Scientist: The target is a HicB-like antitoxin domain-containing protein from Desulfolutivibrio, and the design is a 74-residue minibinder.

Target sequence: MYYHAIFDPDDRGGFTVTFPDLPGCITEGDDEQQALTMAADALDGHIQTLKDLGMPVPPPSPHTAILEKSPAGAMVFPVPLAAFESRQKRVNITMGEGLLARVDRAARSESMTRSGFLAVAARSYLNQLTSA

Starting design: SEEELVEFLMAIGFSEDEAREFLRGASKDDLEFLAEVARKIEESEDPEKKLEKFKNRSGRTARAYLRRIRRANQ

Backbone model:
């Protein structure tokens, strides 16, 4: 699932990013790569807010409808919601020894890897930030 | 009203100037969305908890705006 975003160039080589289907979903980036990253983050936060507050999630419009709303000189790109969450990226983290031991013990009891457990826990906590 | 929205945006991390600039640039649909969010939070069983959750999700947007404003003014 994806929503189209309008990337409107600013004077500084960056972009202001809006989502016409999602009123109030606005962000910025210093360059195209950062703008896309910030757009994906803003989209995810906005959808979680709608779900947390029991507000309807508008369906995404076709690209052509969004292009009609796009100002001259702006770009329209699809921003995937599920693809960013499903794509895996290797990261290094630092964690207190006691907490890590508890994480590893719980992961083992649930037949999960350490990274699998942490991903579930992070998703659970992020969902709590959007729910009552 | 606009002043209530300014107060709401300040509660989630905007300065007053930033909140007013954001509202000047926002469409009617954006403003209606923010008013509905504020109403839903106030009507919830735990408004402070809901506000904190919303703040954490929108705080990254506010931080991005703060960085741009600071860079533009340097």
């Amino acid at each position: 699932m994806y929503y189209h975003a309008i990337f409107d160039p600013d004077d500084r080589g960056g972009f202001t990013v809006t989502f016409p289907d999602l009123p109030g979903c606005i962000t910025e980036g210093d360059d195209e790569q950062q703008a896309l990253t910030m757009a994906a983050d803003a989209l995810d936060g906005h959808i979680q807010t709608l779900k947390d507050l029991g507000m309807p999630v508008p369906p995404p419009s076709p690209h052509t409808a969004i292009l009609e709303k796009s100002p001259a000189g702006a770009m329209v790109f699809p921003v995937p919601l599920a693809a960013f969450e499903s794509r895996q990226k290797r990261v290094n983290i630092t964690m207190g020894e006691g907490l890590l031991a508890r994480v590893d013990r719980a992961a083992r009891s649930e037949s999960m890897t350490r990274s699998g457990f942490l991903a579930v826990a992070a998703r659970s906590y992020l969902n709590q930030l959007t729910s009552a | 009203s606009e002043e209530e929205l300014v107060e709401f945006l300040m509660a989630i991390g905007f300065s007053e100037d930033e909140a007013r600039e954001f509202l000047r640039g926002a469409s009617k649909d954006d403003l209606e969305f923010l008013a509905e969010v504020a109403r839903k939070i106030e009507e919830s069983e735990d408004p402070e908890k809901k506000l904190e959750k919303f703040k954490n999700r929108s705080g990254r947007t506010a931080r991005a705006y703060l960085r741009r404003i600071r860079r533009a003014n340097q």

How does the binder sit?

Colleague: It rests on its third and fourth helices. I'll label the target's residues as such; the others are the binder's. On helix 3, Phe33 lies against target Pro23, Gly24, His46 and Met55, while Glu36, Val37, Lys40 and Ile41 cover target Leu53 and Met55 between them. Asp30 hydrogen-bonds to the backbone of target Gly24. On helix 4, Lys50 pairs with target Asp52, Phe54 meets target Thr49, and Tyr65 meets target Ile26. All structures and binding effects here are computed predictions, not laboratory measurements.

Scientist: Does F33W/I41V/K53R weaken the interaction?

Colleague: No, the predicted interaction is essentially unaffected. The pose shifts, and Trp33 keeps the phenylalanine's partners except target Met55. Val41 still touches target Leu53, and Arg53 forms a salt bridge with target Asp52, which lysine only grazes. Gains and losses may cancel.

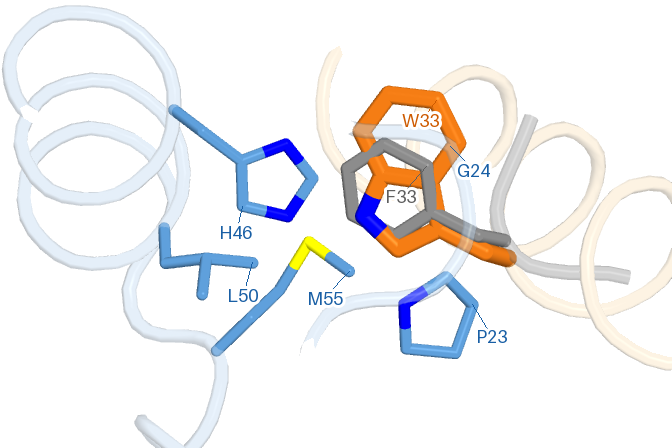
F33W beside target Pro23, Gly24, His46, Leu50 and Met55, with the old side chain gray, the new one orange and target residues blue. Each close-up shows one of several predicted models, with close polar atoms joined by dashes; the text counts only contacts that most of the models share.

Scientist: Might you tell me whether F33W/T61S/Y65D makes a weaker binder?

Colleague: Yes, a weaker one, by prediction. Trp33 trades target Met55 for Leu50, and Ser61 hydrogen-bonds to the backbone of target Ile26. However, Lys50 loses its salt bridge to target Asp52, and Asp65 puts a charge where an aromatic ring covered target Ile26. Either could be costly.

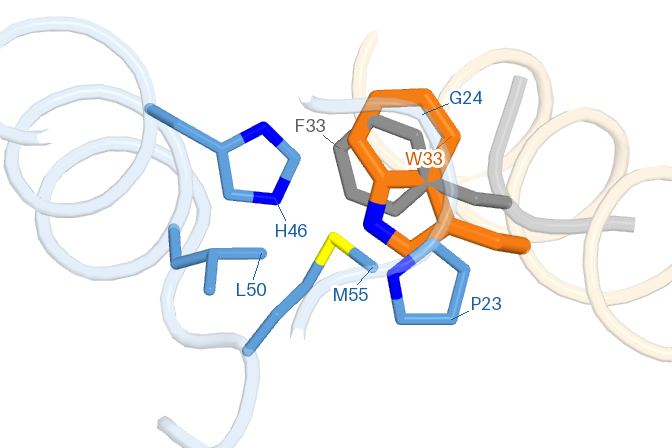
F33W among target Pro23, Gly24, His46, Leu50 and Met55.

Scientist: Is the A64Q variant likely to gain or lose affinity?

Colleague: Likely to lose a great deal, and the prediction finds no reliable binding arrangement. Ala64, on helix 4, just brushes target Thr27 and Glu28. A long polar side chain may fit poorly against that strand.

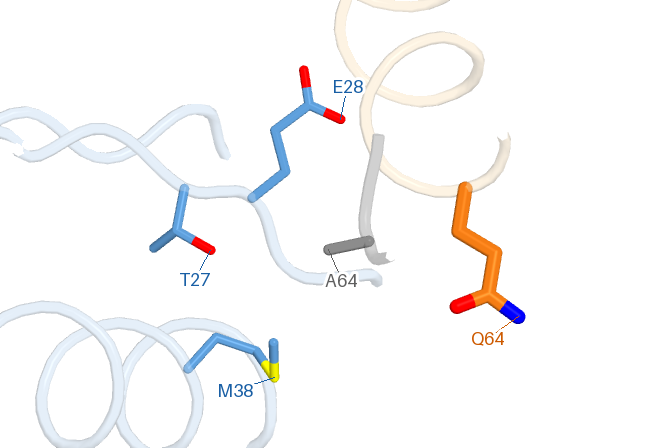
A64Q laid onto the earlier pose, near target Thr27, Glu28 and Met38.

Scientist: Does F22M leave affinity intact?

Colleague: Yes, predicted affinity is intact, though the pose moves. Position 22 is on helix 2, and neither side chain makes lasting contact with the target.

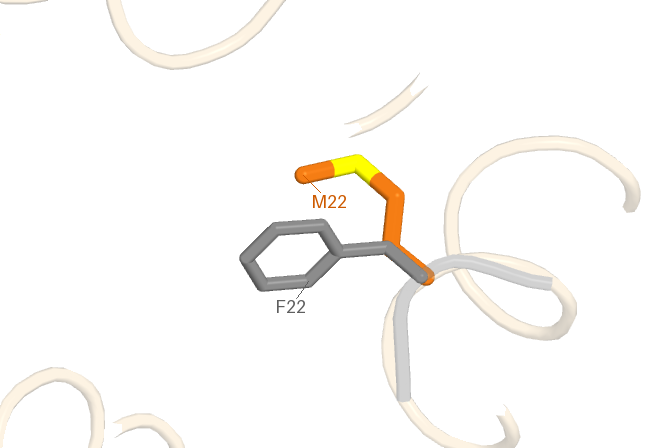
F22M, with the old binder laid onto the new pose and no target residue close enough to draw.

Scientist: Does D29Q/K49E/F54H weaken the interaction?

Colleague: Yes, it is predicted to. Position 29 still only skims target Pro23, and position 49 has no steady partner. His54 adds hydrogen bonds to target Thr49 and Asp52, but the binder shifts, separating Val37 from target Leu53 and Arg57 from target Gln48. The new polar bonds may not repay that lost packing.

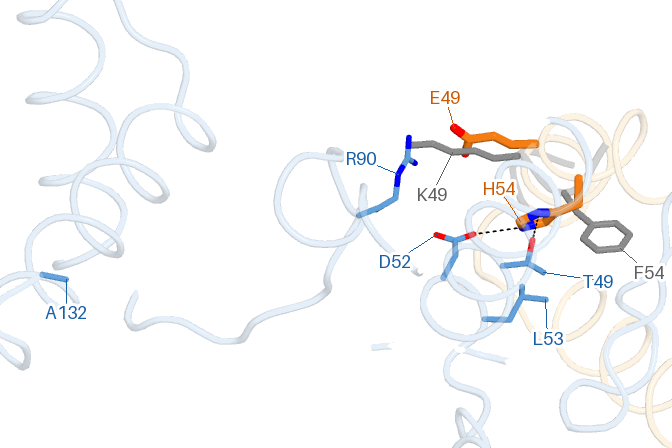
F54H and K49E, with target Thr49, Asp52, Leu53 and Arg90.

Scientist: I wonder whether F33Y/Y65F/R68Y makes a weaker binder.

Colleague: Not weaker, just equivalent in the prediction. Tyr33 adds target Leu50 to its partners, Phe65 reaches target Gly24 as well as Ile26, and Tyr68 finds target Thr16. The contacts don't explain why this extra packing brings no benefit.

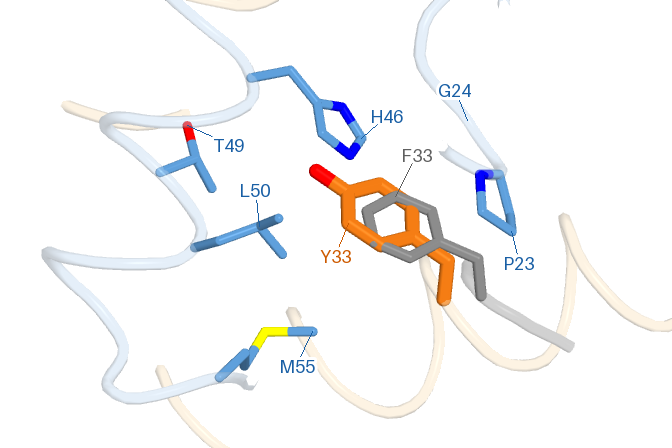
F33Y with target Pro23, Gly24, His46, Leu50 and Met55.

Scientist: Assess whether E42K/K50L/A64V is likely to gain or lose affinity.

Colleague: Likely neither; predicted affinity holds. In a shifted pose, Val64 nestles against target Ile26, Thr27 and Glu28, and Arg57 hydrogen-bonds to target Thr49. Leu50 gives up lysine's salt bridge and backbone hydrogen bond to target Asp52, perhaps offsetting those gains. Position 42 stays out of contact.

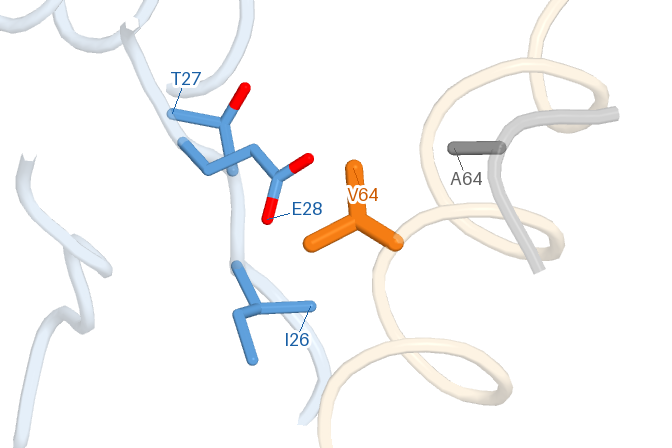
A64V by target Ile26, Thr27 and Glu28, with the old binder laid onto the new pose.

Scientist: Does K40R/S58H/T61S leave affinity intact?

Colleague: Predicted affinity actually increases, making this the running best. Arg40 keeps lysine's packing and adds hydrogen bonds to the backbone of target Leu53 and Gly54, where a helix ends and its carbonyls can suit a guanidinium group. His58, replacing an unengaged serine, bonds to target Thr49, as does Arg57. Ser61 bonds to the backbone of target Ile26. The pose shifts, costing Lys50 its salt bridge and Phe33 its contact with target Gly24. No single substitution can take the credit.

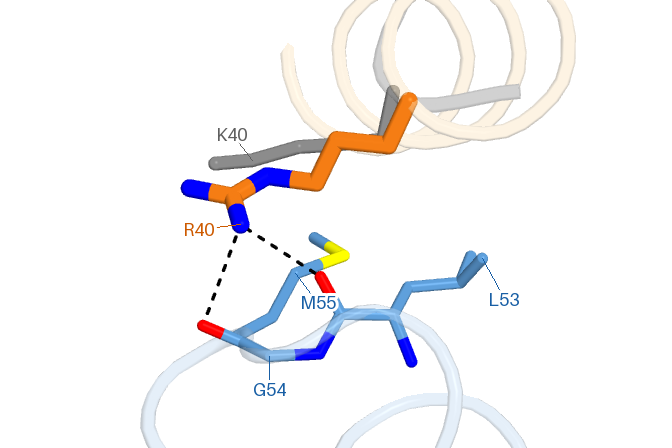
K40R beside target Leu53, Gly54 and Met55.

Scientist: On that design, does A64V weaken the interaction?

Colleague: No, the modelled interaction tightens, and Val64 joins the running best. Alanine now touches target Thr27 and Glu28; valine also reaches target Ile26, and Ser61 settles against that isoleucine too. This lone substitution suggests that a compact, branched hydrophobic side chain fills the space well.

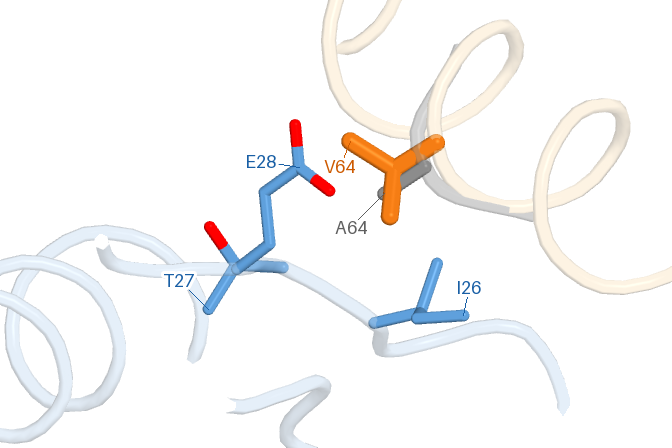
A64V against target Ile26, Thr27 and Glu28.

Scientist: Could you tell me if R57S/V64Y/R68H makes a weaker binder?

Colleague: Yes, a weaker binder is predicted. Ser57 keeps the hydrogen bond to target Thr49 but drops arginine's contact with target Gln48 and its salt bridge to target Asp52. Tyr64 misses target Ile26, and His58 loses its hydrogen bond. His68 adds target Thr16, but this and some packing gained elsewhere apparently cannot compensate.

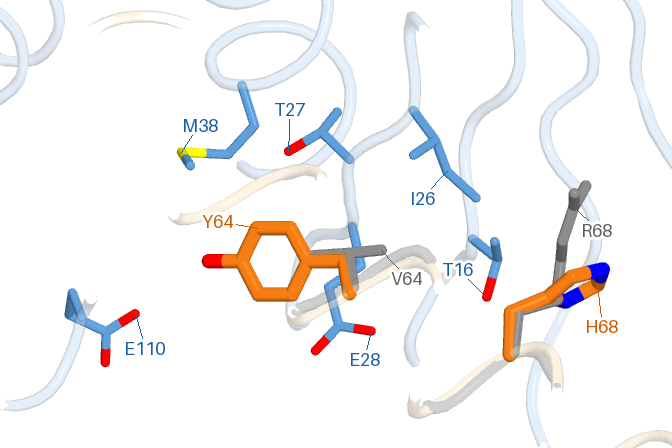
V64Y and R68H near target Thr16, Ile26, Thr27 and Glu28, with the old binder laid onto the new pose.

Scientist: Is R68L likely to gain or lose affinity?

Colleague: Likely to lose it, according to the prediction. Leu68 keeps arginine's contact with target Ile26 and adds target Thr16, but nearby Arg71 stops hydrogen-bonding to that threonine. Leucine may be displacing a more useful polar interaction.

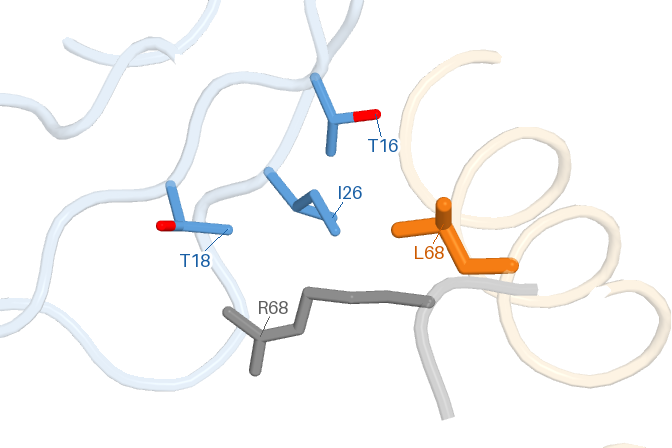
R68L beside target Thr16, Thr18 and Ile26.

Scientist: Does I41M/F54V/R67A leave affinity intact?

Colleague: No, predicted affinity drops sharply. Met41 still meets target Leu53, but the smaller Val54 hardly reaches target Thr49. Ala67 removes the salt bridge that Arg67 now makes with target Glu28, and Lys53 loses one with target Asp52. His58 gains contact with target His46, yet the lost packing and charge pairs plausibly matter more.

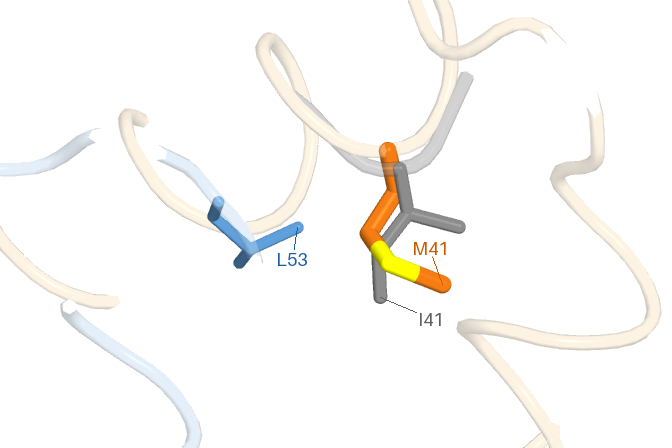
I41M next to target Leu53.

Scientist: Does F33W/R57I/R60P weaken the interaction?

Colleague: No, it is predicted to tighten, and all three enter the running best. Trp33 gains target Gly24 and keeps Pro23 and His46, while leaving target Leu50 and Met55. Ile57 retains only the contact with target Gly45, but Lys50 recovers its salt bridge to target Asp52, perhaps because Arg57 no longer competes. Pro60 has no steady partner, where arginine brushed target Met38. Which substitution helps is unresolved.

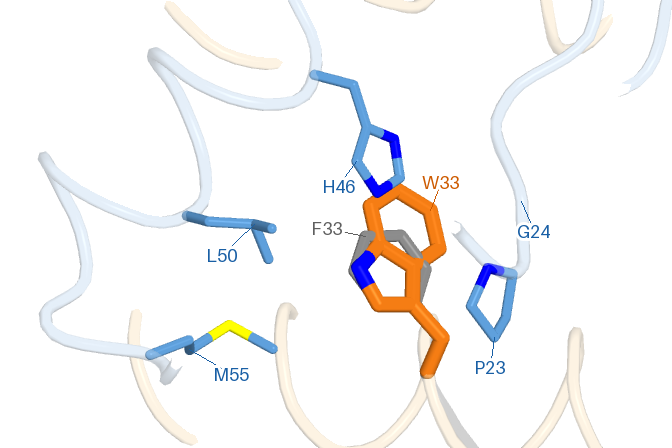
F33W with target Pro23, Gly24, His46, Leu50 and Met55.

Scientist: I was wondering if R40Y/I41L/K53S makes a weaker binder.

Colleague: Yes, far weaker in the prediction. Tyr40 lies against target Leu53, Gly54 and Met55 without arginine's backbone hydrogen bonds. Leu41 scarcely reaches target Leu53, and Ser53 forfeits the salt bridge to target Asp52. Glu36 and Val37 lose packing too, so helix 3 seems to loosen its hold.

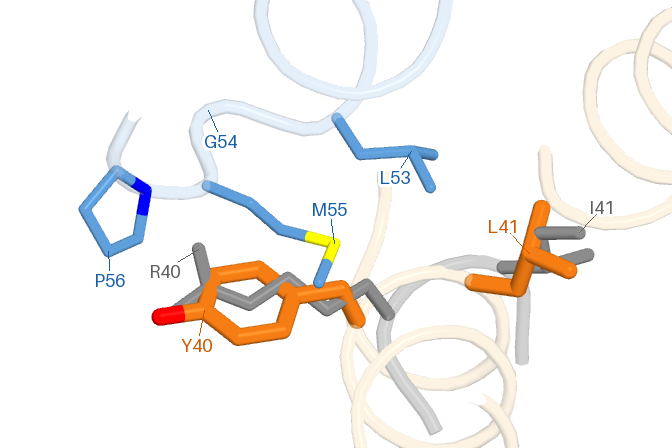
R40Y and I41L by target Leu53, Gly54, Met55 and Pro56.

Scientist: Assess whether D29V/V64Q/R68H gains or loses affinity.

Colleague: It is expected to lose heavily. Val29 closes on target Pro23, His68 adds target Thr16, and new contacts appear elsewhere. Gln64 hydrogen-bonds to target Thr27, but it and Ser61 no longer pack against target Ile26, and Arg71 loses its bond to target Thr16. Glutamine is a suspect, given its earlier effect alone.

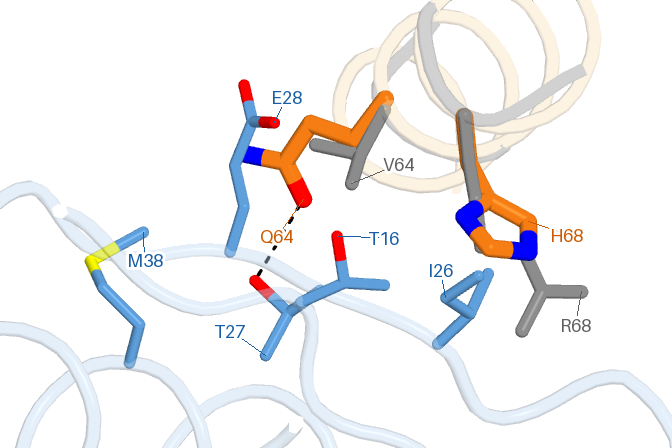
V64Q and R68H near target Thr16, Ile26, Thr27 and Glu28, with the old binder laid onto the new pose.

Scientist: Does I41Y/V64S/R67N leave affinity intact?

Colleague: No, computed affinity falls steeply. Tyr41 still touches target Leu53. Ser64 and Asn67 both hydrogen-bond to target Glu28, but valine's contact with target Ile26 and arginine's salt bridge are gone. Lys50 also lets go of target Asp52. Neutral polar groups appear to be poor replacements here.

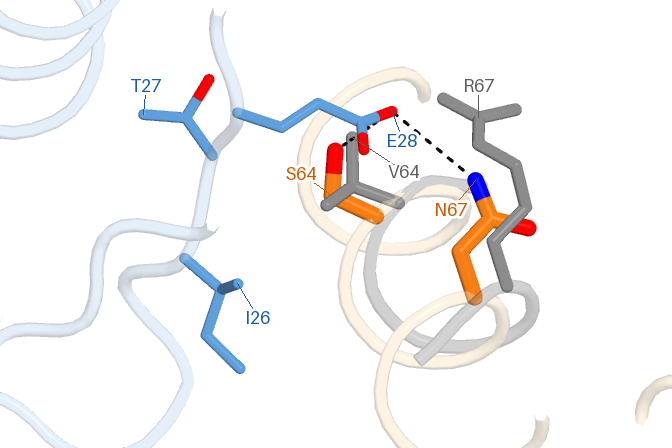
V64S and R67N beside target Ile26, Thr27 and Glu28.

Scientist: Does R24A weaken the interaction?

Colleague: No, the modelled interaction is essentially unaffected. Neither arginine nor alanine at this helix 2 position engages the target consistently.

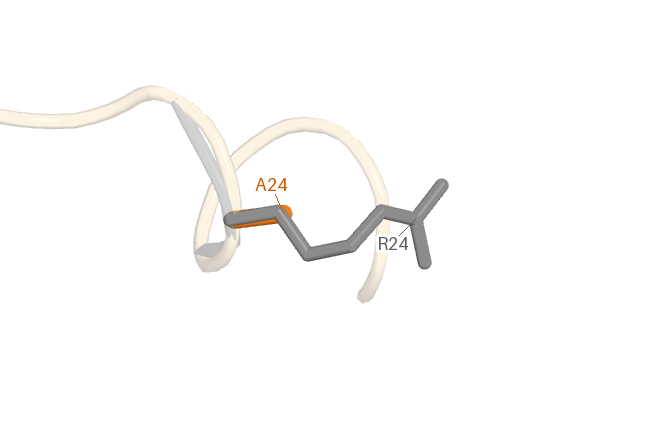
R24A, with the old binder laid onto the new pose and no target residue close enough to draw.

Scientist: Might you tell me whether N56R makes a weaker binder?

Colleague: Not weaker, just equivalent, as predicted by the model. Although position 56 lies on helix 4, arginine finds no steady partner there, and neither does asparagine.

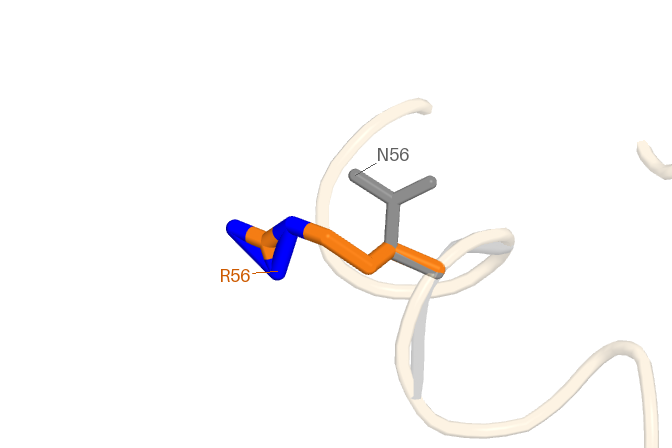
N56R, with no target residue close enough to draw.

Scientist: Is W33F/S61R/R67E likely to gain or lose affinity?

Colleague: The prediction is a large loss. Phe33 regains target Met55. Arg61 reaches target Thr27 and Ala42 and pairs with target Asp41, but abandons serine's hydrogen bond and packing at target Ile26. Glu67 loses the salt bridge to target Glu28 and may repel it.

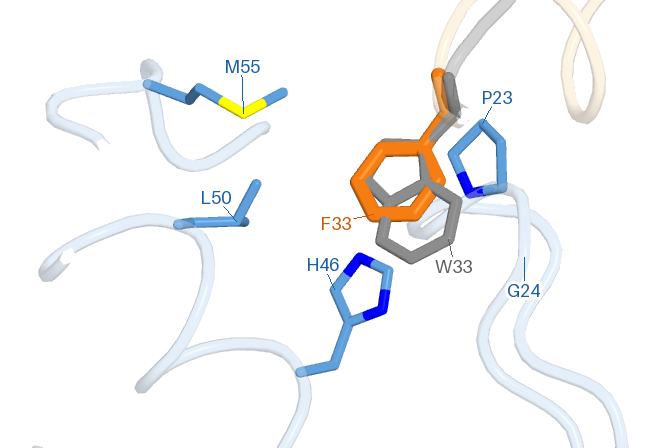
W33F among target Pro23, Gly24, His46, Leu50 and Met55.

Scientist: Which design is best overall?

Colleague: The one carrying F33W/K40R/R57I/S58H/R60P/T61S/A64V. It is predicted to bind far better than the start, with a confidently modelled interface.

Final design: SEEELVEFLMAIGFSEDEAREFLRGASKDDLEWLAEVARRIEESEDPEKKLEKFKNIHGPSARVYLRRIRRANQ

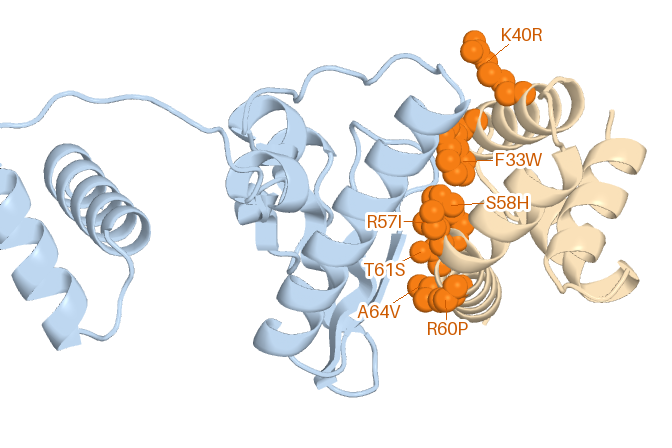
The final complex, with the target pale blue, the binder pale orange and the side chains that differ from the start as orange spheres.

Scientist: So what does this target want from a binder?

Colleague: On helix 3, the predictions favor an aromatic ring at 33 against target Pro23 and His46, with no clear winner among the rings. They favor hydrophobic Val37 and Ile41 over target Leu53, and Arg40 bonding to the backbone there.

On helix 4, they favor Phe54 and His58 at target Thr49, small Ser61 bonding to the backbone of target Ile26, and Val64 and Tyr65 covering that isoleucine. Positive side chains at 50 and 53 complement target Asp52, Arg67 complements target Glu28, and Arg68 with Arg71 suits target Ile26 and Thr16.

The clearest things to avoid are glutamine at 64 and leucine at 68, each unfavorable alone. Combined substitutions also argue, less directly, against serine or tyrosine at 64, shrinking Phe54, and removing the charge at 67. Positions 22, 24 and 56 tolerate the replacements tried. Throughout, extra contacts tend to bring no predicted gain when they displace the packing and polar bonds already in place.